A proline wedged between a cysteine and a histidine, just where a loop gives way to a helix, is the landmark of this site on a thioredoxin family protein from Actinomycetota. The binder is an antibody Fv, and residues are numbered sequentially along each chain.

The target sequence is: MDVELLYFDQCPHWRLADERLREALTAVGRADQSISYVQVDTAEDAAGSGFAGSPTILVNGRDPFRAPGPTPGGLSCRLFSTPNGLAGSPTVEQLSSVLR

The starting heavy and light chains are: VH: QVQLVQSGAEVKKPGASVKVSCKAFGYTFTDHGMHWVRQAPGQGLEWVGWIYLVFGTPNYAQKFQGRVTMTRDTSISTAYMELSRLRSDDTAVYYCARALLDLIGHDIWGQGTMVTVSS VL: DIQMTQSPSSVSASVGDRVTIACRASESVSIFLNWYQQRPGKAPQLLIYAASYLHSGVPSRFSGSGSGTDFTLTINSLQPEDFATYYCQQDNTMPATFGGGTKLEIK

Folding the sequences together gives this model.
């Protein structure tokens, strides 16, 4: 399994998402799974990657939370739909579902 | 009823420190980040920093780095901001504000704490 | 740091007027732009988050629009209680900088 976290450093949500991602990996019995961290520094870097806003979590190269339609260009935070409404990161439960 | 209640006004001399408390009521304290914002008399709003309350991890605006410390005590649902080596241009009302969407937006604000720095 | 420029810095208007306040970011902030109302002597109150989402309990005469660098707050049918200072804030890129404010005075 390949797990990547794409982020831009000054977005407030990526550290929250990292913590939830680590918790989710532990919850599904994958505590030893490494995470590849990809810092996106420029709009050009964002355009050349699977980046859909910070954070972007790729599982085996795919974004399991990708919404239909265009993503905003450039360096941007991201909103996720959760059972509790819009949030800056998926829940631990949502992450667990895609990591099994 | 959701609210944030801050400690009372402080008068300090230059070079001293101040610690402002912010107690949360009516919601799960660690479900939301906490921001600190200040407002000098007659001026606009200035972001000081935020703290993620689950792990207590802070982030500060660069101009306050080295002088500000943000902490929390989850057992009493209270966040703290301490500012050291005070100078006269630190005179302001200091607000705590709850993040709406994890760390985005400030939906609930404390009443503010006036910190006056004068010789 | 991303600089937020508000215009106008002040405006006088009558009850029932439509008022538009502009906010410009020095770099793109996507949709991560909030609007706050601050009445004299009070803490700010959230009006709009994520550029266009109306916060719970805020009257529908308030609306927000924009993305990237250019944003507007619109107040339709201005009411006496709308006398306040309005601030935009970006929270796409830390530090979460505020605009300089727009003071709205009711004639």
């Amino acid at each position: 399994m390949d797990v990547e976290l794409l982020y831009f450093d000054q977005c407030p949500h990526w550290r929250l998402a990292d913590e939830r991602l680590r918790e989710a990996l532990t919850a599904v019995g994958r505590a030893d799974q490494s995470i590849s961290y990809v810092q996106v520094d420029t709009a050009e870097d964002a355009a050349g990657s699977g980046f859909a806003g910070s954070p972007t979590i790729l599982v085996n190269g795919r974004d399991p939370f990708r919404a239909p339609g265009p993503t905003p260009g450039g360096l941007s935070c991201r909103l996720f739909s959760t059972p509790n409404g819009l949030a800056g990161s998926p829940t631990v439960e949502q992450l667990s579902s895609v990591l099994r | 009823q959701v609210q944030l209640v801050q400690s009372g006004a402080e008068v300090k001399k230059p070079g001293a420190s101040v610690k402002v408390s912010c107690k949360a009521f009516g919601y799960t304290f660690t479900d939301h980040g906490m921001h600190w914002v200040r407002q000098a008399p007659g001026q606009g709003l200035e972001w000081v920093g935020w703290i993620y309350l689950v792990f207590g991890t802070p982030n500060y605006a660069q101009k306050f780095q080295g002088r500000v410390t943000m902490t929390r005590d989850t057992s009493i649902s209270t966040a703290y901001m301490e500012l050291s080596r005070l100078r006269s241009d630190d005179t302001a009302v200091y607000y705590c504000a709850r993040a709406l969407l994890d760390l985005i937006g400030h939906d609930i604000w404390g009443q503010g704490t006036m910190v006056t720095v004068s010789s | 740091d991303i600089q937020m420029t508000q215009s106008p810095s002040s405006v006088s208007a009558s009850v029932g007027d439509r008022v538009t306040i502009a906010c410009r970011a020095s770099e793109s902030v996507s949709i991560f732009l909030n609007w706050y109302q601050q009445r004299p002597g009070k803490a700010p109150q959230l009006l709009i988050y994520a550029a266009s989402y109306l916060h719970s309990g805020v009257p529908s005469r308030f609306s927000g629009s924009g993305s990237g660098t250019d944003f507007t707050l619109t107040i339709n049918s201005l009411q006496p209680e709308d006398f306040a200072t309005y601030y935009c804030q970006q929270d796409n890129t830390m530090p979460a900088t505020f605009g300089g404010g727009t003071k709205l005075e009711i004639k």

Structures and binding changes alike are computed predictions, with nothing measured in the lab.

The first round makes the swap light M94I in CDR-L3. The starting design has no reliable pose, so the methionine has no contacts to report. How does the variant stack up on predicted binding? Roughly level. Its placement stays uncertain, and the start remains the working design.

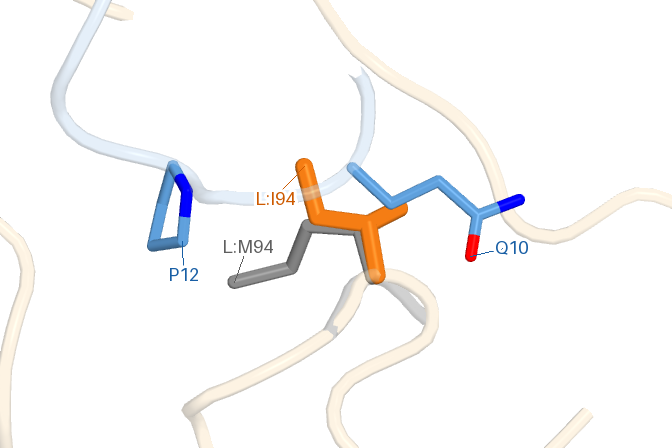
Light M94I is shown with the old side chain in gray, the new one in orange and target Gln10 and Pro12 in blue. Only one of the repeated predictions is pictured each time, with dashes for its possible hydrogen bonds; the text follows the consensus of the predictions, so the two can differ.

Light F32W enlarges an aromatic residue in CDR-L1 whose partners are also undefined. Is the antibody predicted to attach better? No, it attaches less well in the model. With neither version settling on the target, contacts cannot explain why.

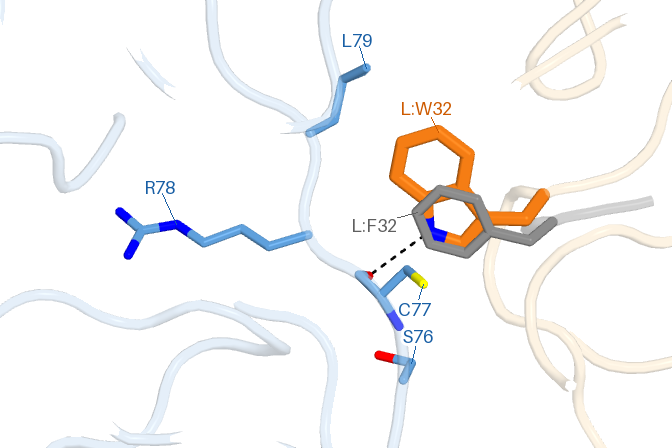
Light F32W appears beside target Ser76, Cys77, Arg78 and Leu79.

The next round combines heavy L103F in CDR-H3 with light D91S and N92D in CDR-L3, again with no dependable contacts to start from. Which way would binding move? Downward, most likely. There is still no trustworthy pose, and the effects of the three swaps cannot be separated.

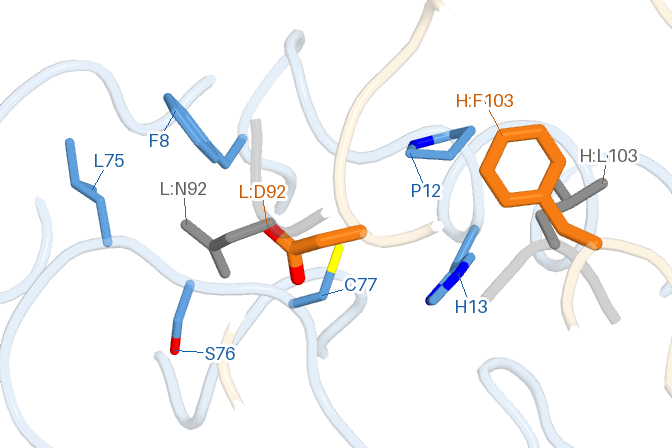
Light N92D and heavy L103F are shown with target Pro12, His13, Leu75 and Cys77.

Heavy V54K in CDR-H2, heavy H106A in CDR-H3 and light T93Y in CDR-L3 replace three more residues with unknown partners. Do they weaken the interaction? No, the predicted interaction tightens greatly, and this becomes the working design.

A clear pose emerges. Heavy Lys54 forms a salt bridge with Glu23 on the target helix, light Tyr93 rests against target Phe8 and Gln10, and heavy Ala106 makes no consistent contact. Charge pairing, aromatic packing and the removal of a bulky histidine could each help, but none can take the credit alone.

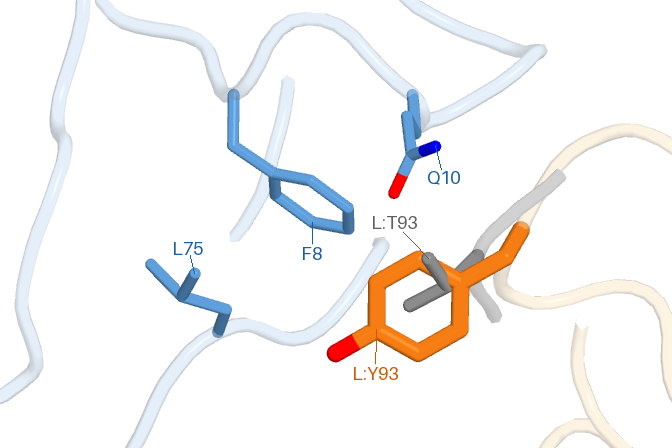
Light T93Y is shown with target Phe8, Gln10 and Leu75.

Light M94I now returns in a setting where the methionine lies against target Pro12 and shares a backbone-to-backbone hydrogen bond with target Gln10. How does it compare with the working design? It comes out ahead on predicted binding and is kept.

Isoleucine preserves both contacts. Elsewhere, heavy Tyr52 gains a hydrogen bond to target Arg20, heavy Phe55 meets target Leu16, and heavy Asp102 bonds to the backbone of target Ser89. The stiffer, branched side chain may steady the whole interface, a benefit that perhaps needs an established pose, since the same swap made little difference earlier.

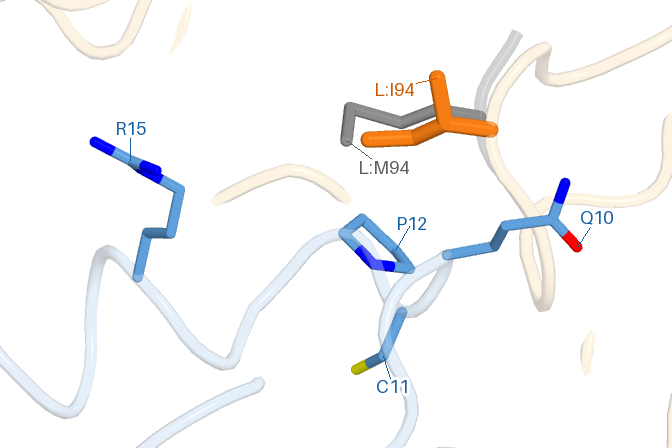
Light M94I appears with target Gln10, Cys11, Pro12 and Arg15.

Light Y93N puts a small amide in place of the ring lying on target Phe8 and Gln10. Does the antibody hold on better? No, it is predicted to hold less well. Asparagine reaches the same two residues, but probably offers them less surface than tyrosine does.

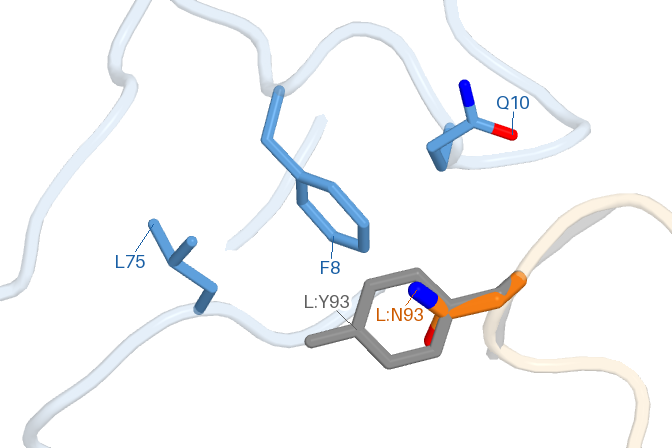
Light Y93N is drawn beside target Phe8, Gln10 and Leu75.

Heavy D102I changes a CDR-H3 aspartate that touches target Leu16 and Gly88, forms a salt bridge with target Arg20, and hydrogen bonds to the target backbone at Gly88 and Ser89. Where would binding go with isoleucine there? Sharply downward, the prediction says.

Isoleucine leans on target His13 and Leu16 but cannot replace the polar links. Heavy Tyr52 also loses target Arg20, heavy Lys54 switches from target Glu23 to Glu19, and heavy Phe55 moves from target Leu16 to Arg15. The carboxylate seems to hold the heavy chain in register by gripping a helix and a loop at once.

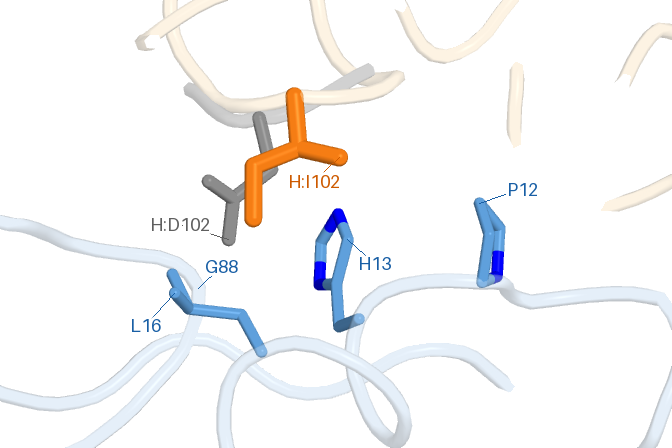
Heavy D102I is shown with target Pro12, His13, Leu16 and Gly88, with the old binder laid onto the new pose.

Light F32Y adds a hydroxyl to a ring that now nestles against target Cys77, Arg78 and Leu79. Does that weaken the interaction? Yes, the modelled interaction is far weaker.

Tyrosine keeps the packing and even hydrogen bonds to the backbone of all three residues, but light Asn92 loses its bond to the backbone of target Leu75. The new bonds may not repay the cost of stripping water from the hydroxyl and disturbing that neighbor. Tryptophan's earlier setback would also fit a spot with little spare room.

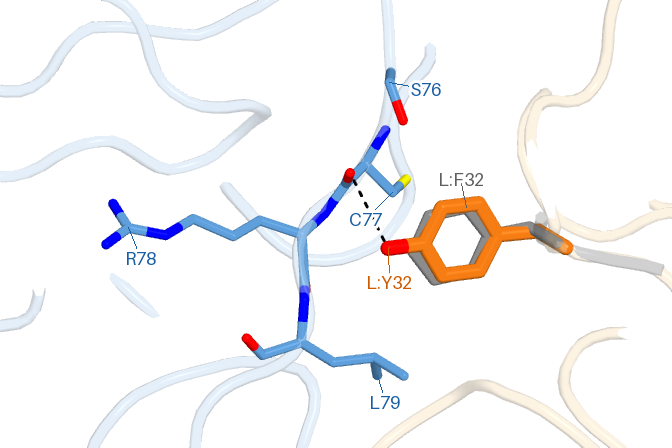
Light F32Y is shown against target Ser76, Cys77, Arg78 and Leu79.

Heavy I104V trims one carbon from a CDR-H3 side chain in contact with target His13. How does the trimmed variant measure up? Its predicted binding falls behind the working design.

Valine only grazes target Leu79. The backbone of heavy Leu103 loses its hydrogen bond to target His13, heavy Tyr52 loses its bond to target Arg20, and heavy Phe55 leaves target Leu16. Isoleucine's extra reach probably braces the loop.

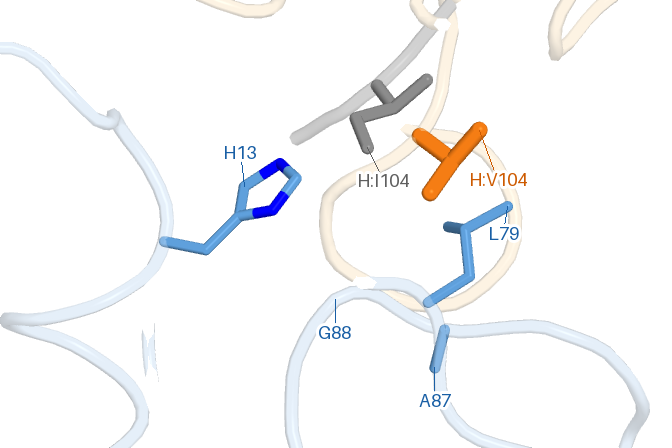
Heavy I104V appears with target His13, Leu79, Ala87 and Gly88.

Light N92V replaces the CDR-L3 asparagine that hydrogen bonds to the target backbone at Leu75 and Cys77. Is attachment any better? No, it is predicted to be much poorer, and the antibody no longer finds a convincing pose. Valine's side chain cannot form hydrogen bonds, which suggests that the amide is an anchor.

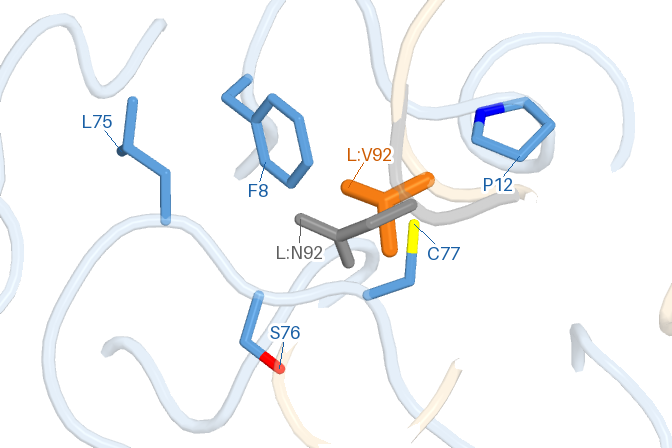
Light N92V is laid onto the earlier design's pose, near target Leu75, Ser76 and Cys77.

This round joins heavy D102I with light F32M and I94L. The outgoing residues hold, respectively, target Arg20 and its surroundings, the target loop from Cys77 to Leu79, and target Gln10 and Pro12. In which direction would binding move? Steeply downward, most likely.

The pose shifts, with heavy Ile102 against target His13 and Leu16. Light Met32 retains only target Cys77, while light Leu94 keeps a backbone bond to target Gln10 but loses Pro12. Heavy Tyr52 and Lys54 also lose their contacts with the helix. The aspartate swap was very costly alone, so the share of the other two is unclear.

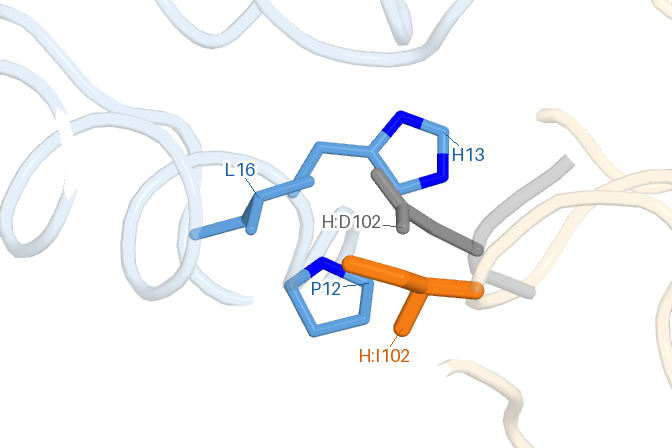
Heavy D102I is drawn with target Pro12, His13 and Leu16, with the old binder laid onto the new pose.

Light N92I offers isoleucine in place of the asparagine bonded to target Leu75 and Cys77. Does it loosen the interaction? Yes, predicted binding weakens severely, and no reliable pose remains. A longer hydrocarbon appears no better than valine at satisfying a polar backbone.

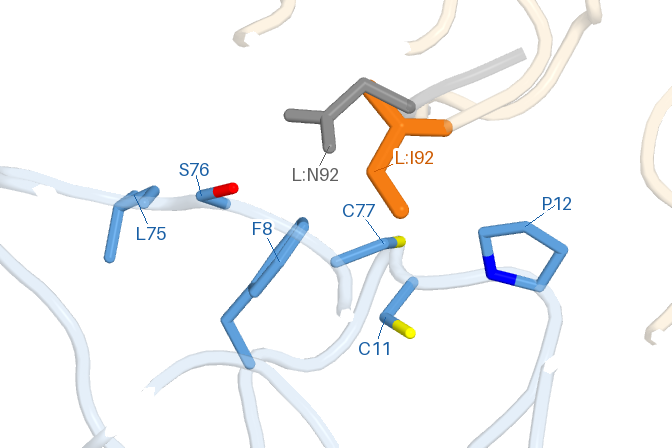
Light N92I is laid onto the earlier design's pose, beside target Cys11, Pro12, Leu75 and Cys77.

Light N92Y exchanges the same backbone-binding amide for a ring with a hydroxyl. Where does this variant stand? Far behind the working design in predicted binding, with its placement again unresolved. Tyrosine can hydrogen bond, but probably too far out. All three substitutions point to a need for a short polar group with the right geometry.

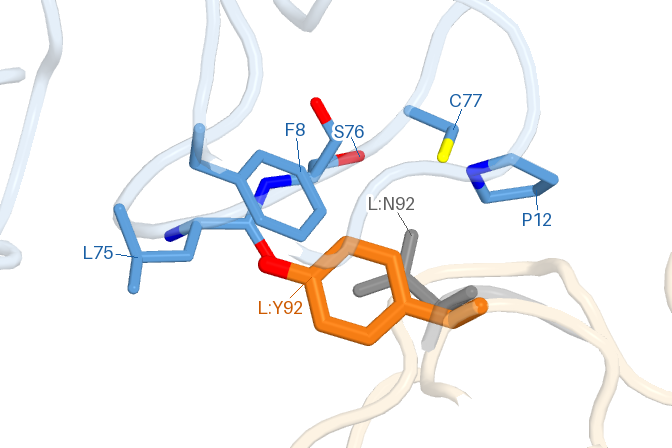
Light N92Y is laid onto the earlier design's pose, with target Phe8, Pro12, Leu75 and Cys77.

Heavy Y52F in CDR-H2, heavy L101K in CDR-H3 and light Y53P in CDR-L2 arrive together. Heavy Tyr52 touches target Leu16 and bonds to target Arg20, while the other two residues rest on target Leu86. Does the antibody attach better? No, it is expected to attach far less well.

Heavy Phe52 keeps target Leu16 but lacks the hydroxyl for Arg20. Heavy Lys101 lies along target Leu86 and Ala87, light Pro53 has no lasting contact, and heavy Leu103 loses its backbone bond to target His13. Lost hydrogen bonds and poorer hydrophobic cover could both contribute.

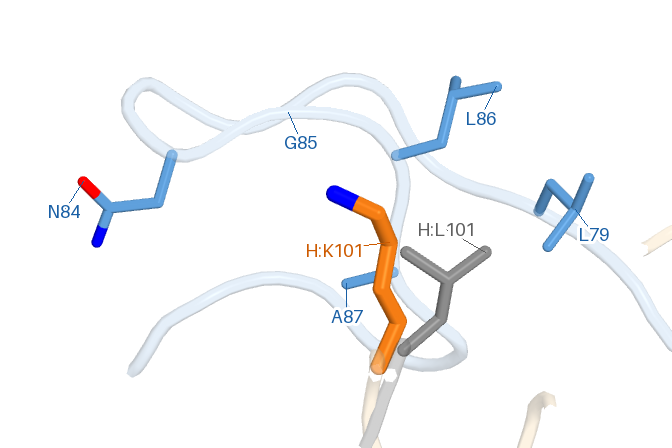
Heavy L101K is shown with target Leu79, Asn84, Gly85, Leu86 and Ala87.

Heavy F55Y adds a hydroxyl to the CDR-H2 ring sitting on target Leu16 and Glu19. If the working design takes this swap, where does binding go? Upward, most likely, and the swap is kept.

Tyrosine retains both contacts, adds packing against target Arg20 and hydrogen bonds to target Glu23. This helix face seems to suit it, offering nonpolar surface for the ring and a carboxylate for its tip.

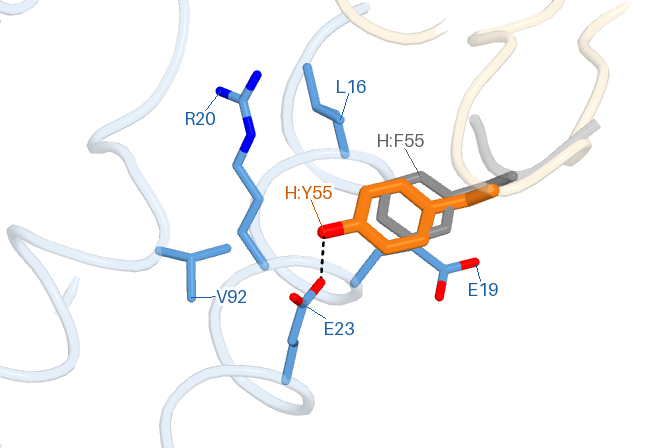
Heavy F55Y appears with target Leu16, Glu19, Arg20, Glu23 and Val92.

Heavy Y55K, heavy D102I and light N92V change that helix-facing tyrosine, the aspartate paired with target Arg20, and the asparagine bonded to target Leu75 and Cys77. Is the interaction weakened? Yes, the computed interaction is much weaker, with no dependable pose to inspect. The aspartate and asparagine swaps each did great harm alone, so little can be inferred about the lysine.

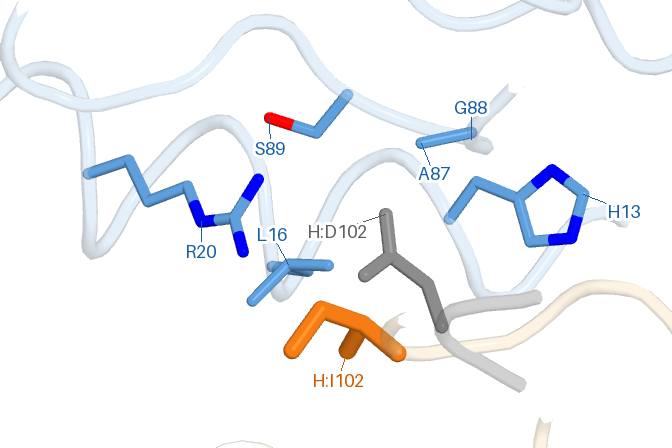
Heavy D102I is shown with target His13, Leu16, Arg20, Gly88 and Ser89.

The best design overall carries heavy V54K, F55Y and H106A with light T93Y and M94I. It has a confidently modelled interface and is predicted to bind far better than the start.

Its sequences are: VH: QVQLVQSGAEVKKPGASVKVSCKAFGYTFTDHGMHWVRQAPGQGLEWVGWIYLKYGTPNYAQKFQGRVTMTRDTSISTAYMELSRLRSDDTAVYYCARALLDLIGADIWGQGTMVTVSS VL: DIQMTQSPSSVSASVGDRVTIACRASESVSIFLNWYQQRPGKAPQLLIYAASYLHSGVPSRFSGSGSGTDFTLTINSLQPEDFATYYCQQDNYIPATFGGGTKLEIK

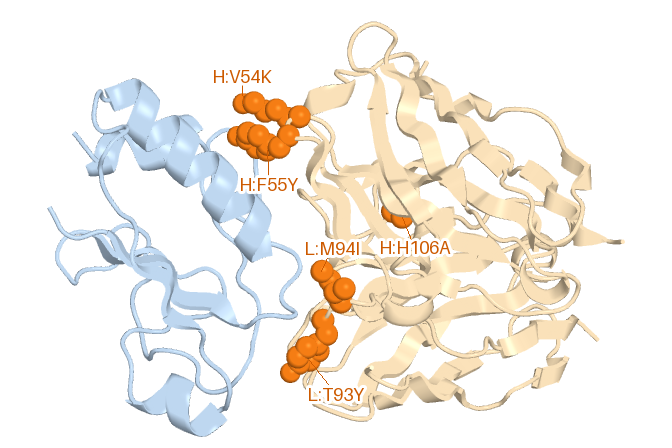
The whole final complex is shown with the target in pale blue, the binder in pale orange and the side chains that differ from the start as orange spheres.

The predictions favor two short polar anchors above all: heavy Asp102 for target Arg20 and the backbone of Gly88 and Ser89, and light Asn92 for the target backbone at Leu75 and Cys77. Along the target helix, they favor tyrosine at heavy 55, accompanied by heavy Tyr52 and Lys54, although those two were changed only in groups.

Around the anchors, the preferred side chains are closely fitted and largely hydrophobic: light Phe32 on the target loop from Cys77 to Leu79, light Tyr93 on target Phe8 and Gln10, light Ile94 on target Pro12, and heavy Ile104 on target His13. Heavy Leu101 and light Tyr53 cover target Leu86, though their separate value is untested. The predictions argue against hydrophobic replacements for either anchor, smaller side chains at heavy 104 or light 93, and a hydroxyl or extra bulk at light 32. On this target, a new hydrogen bond looks worthwhile when it leaves the existing ones intact.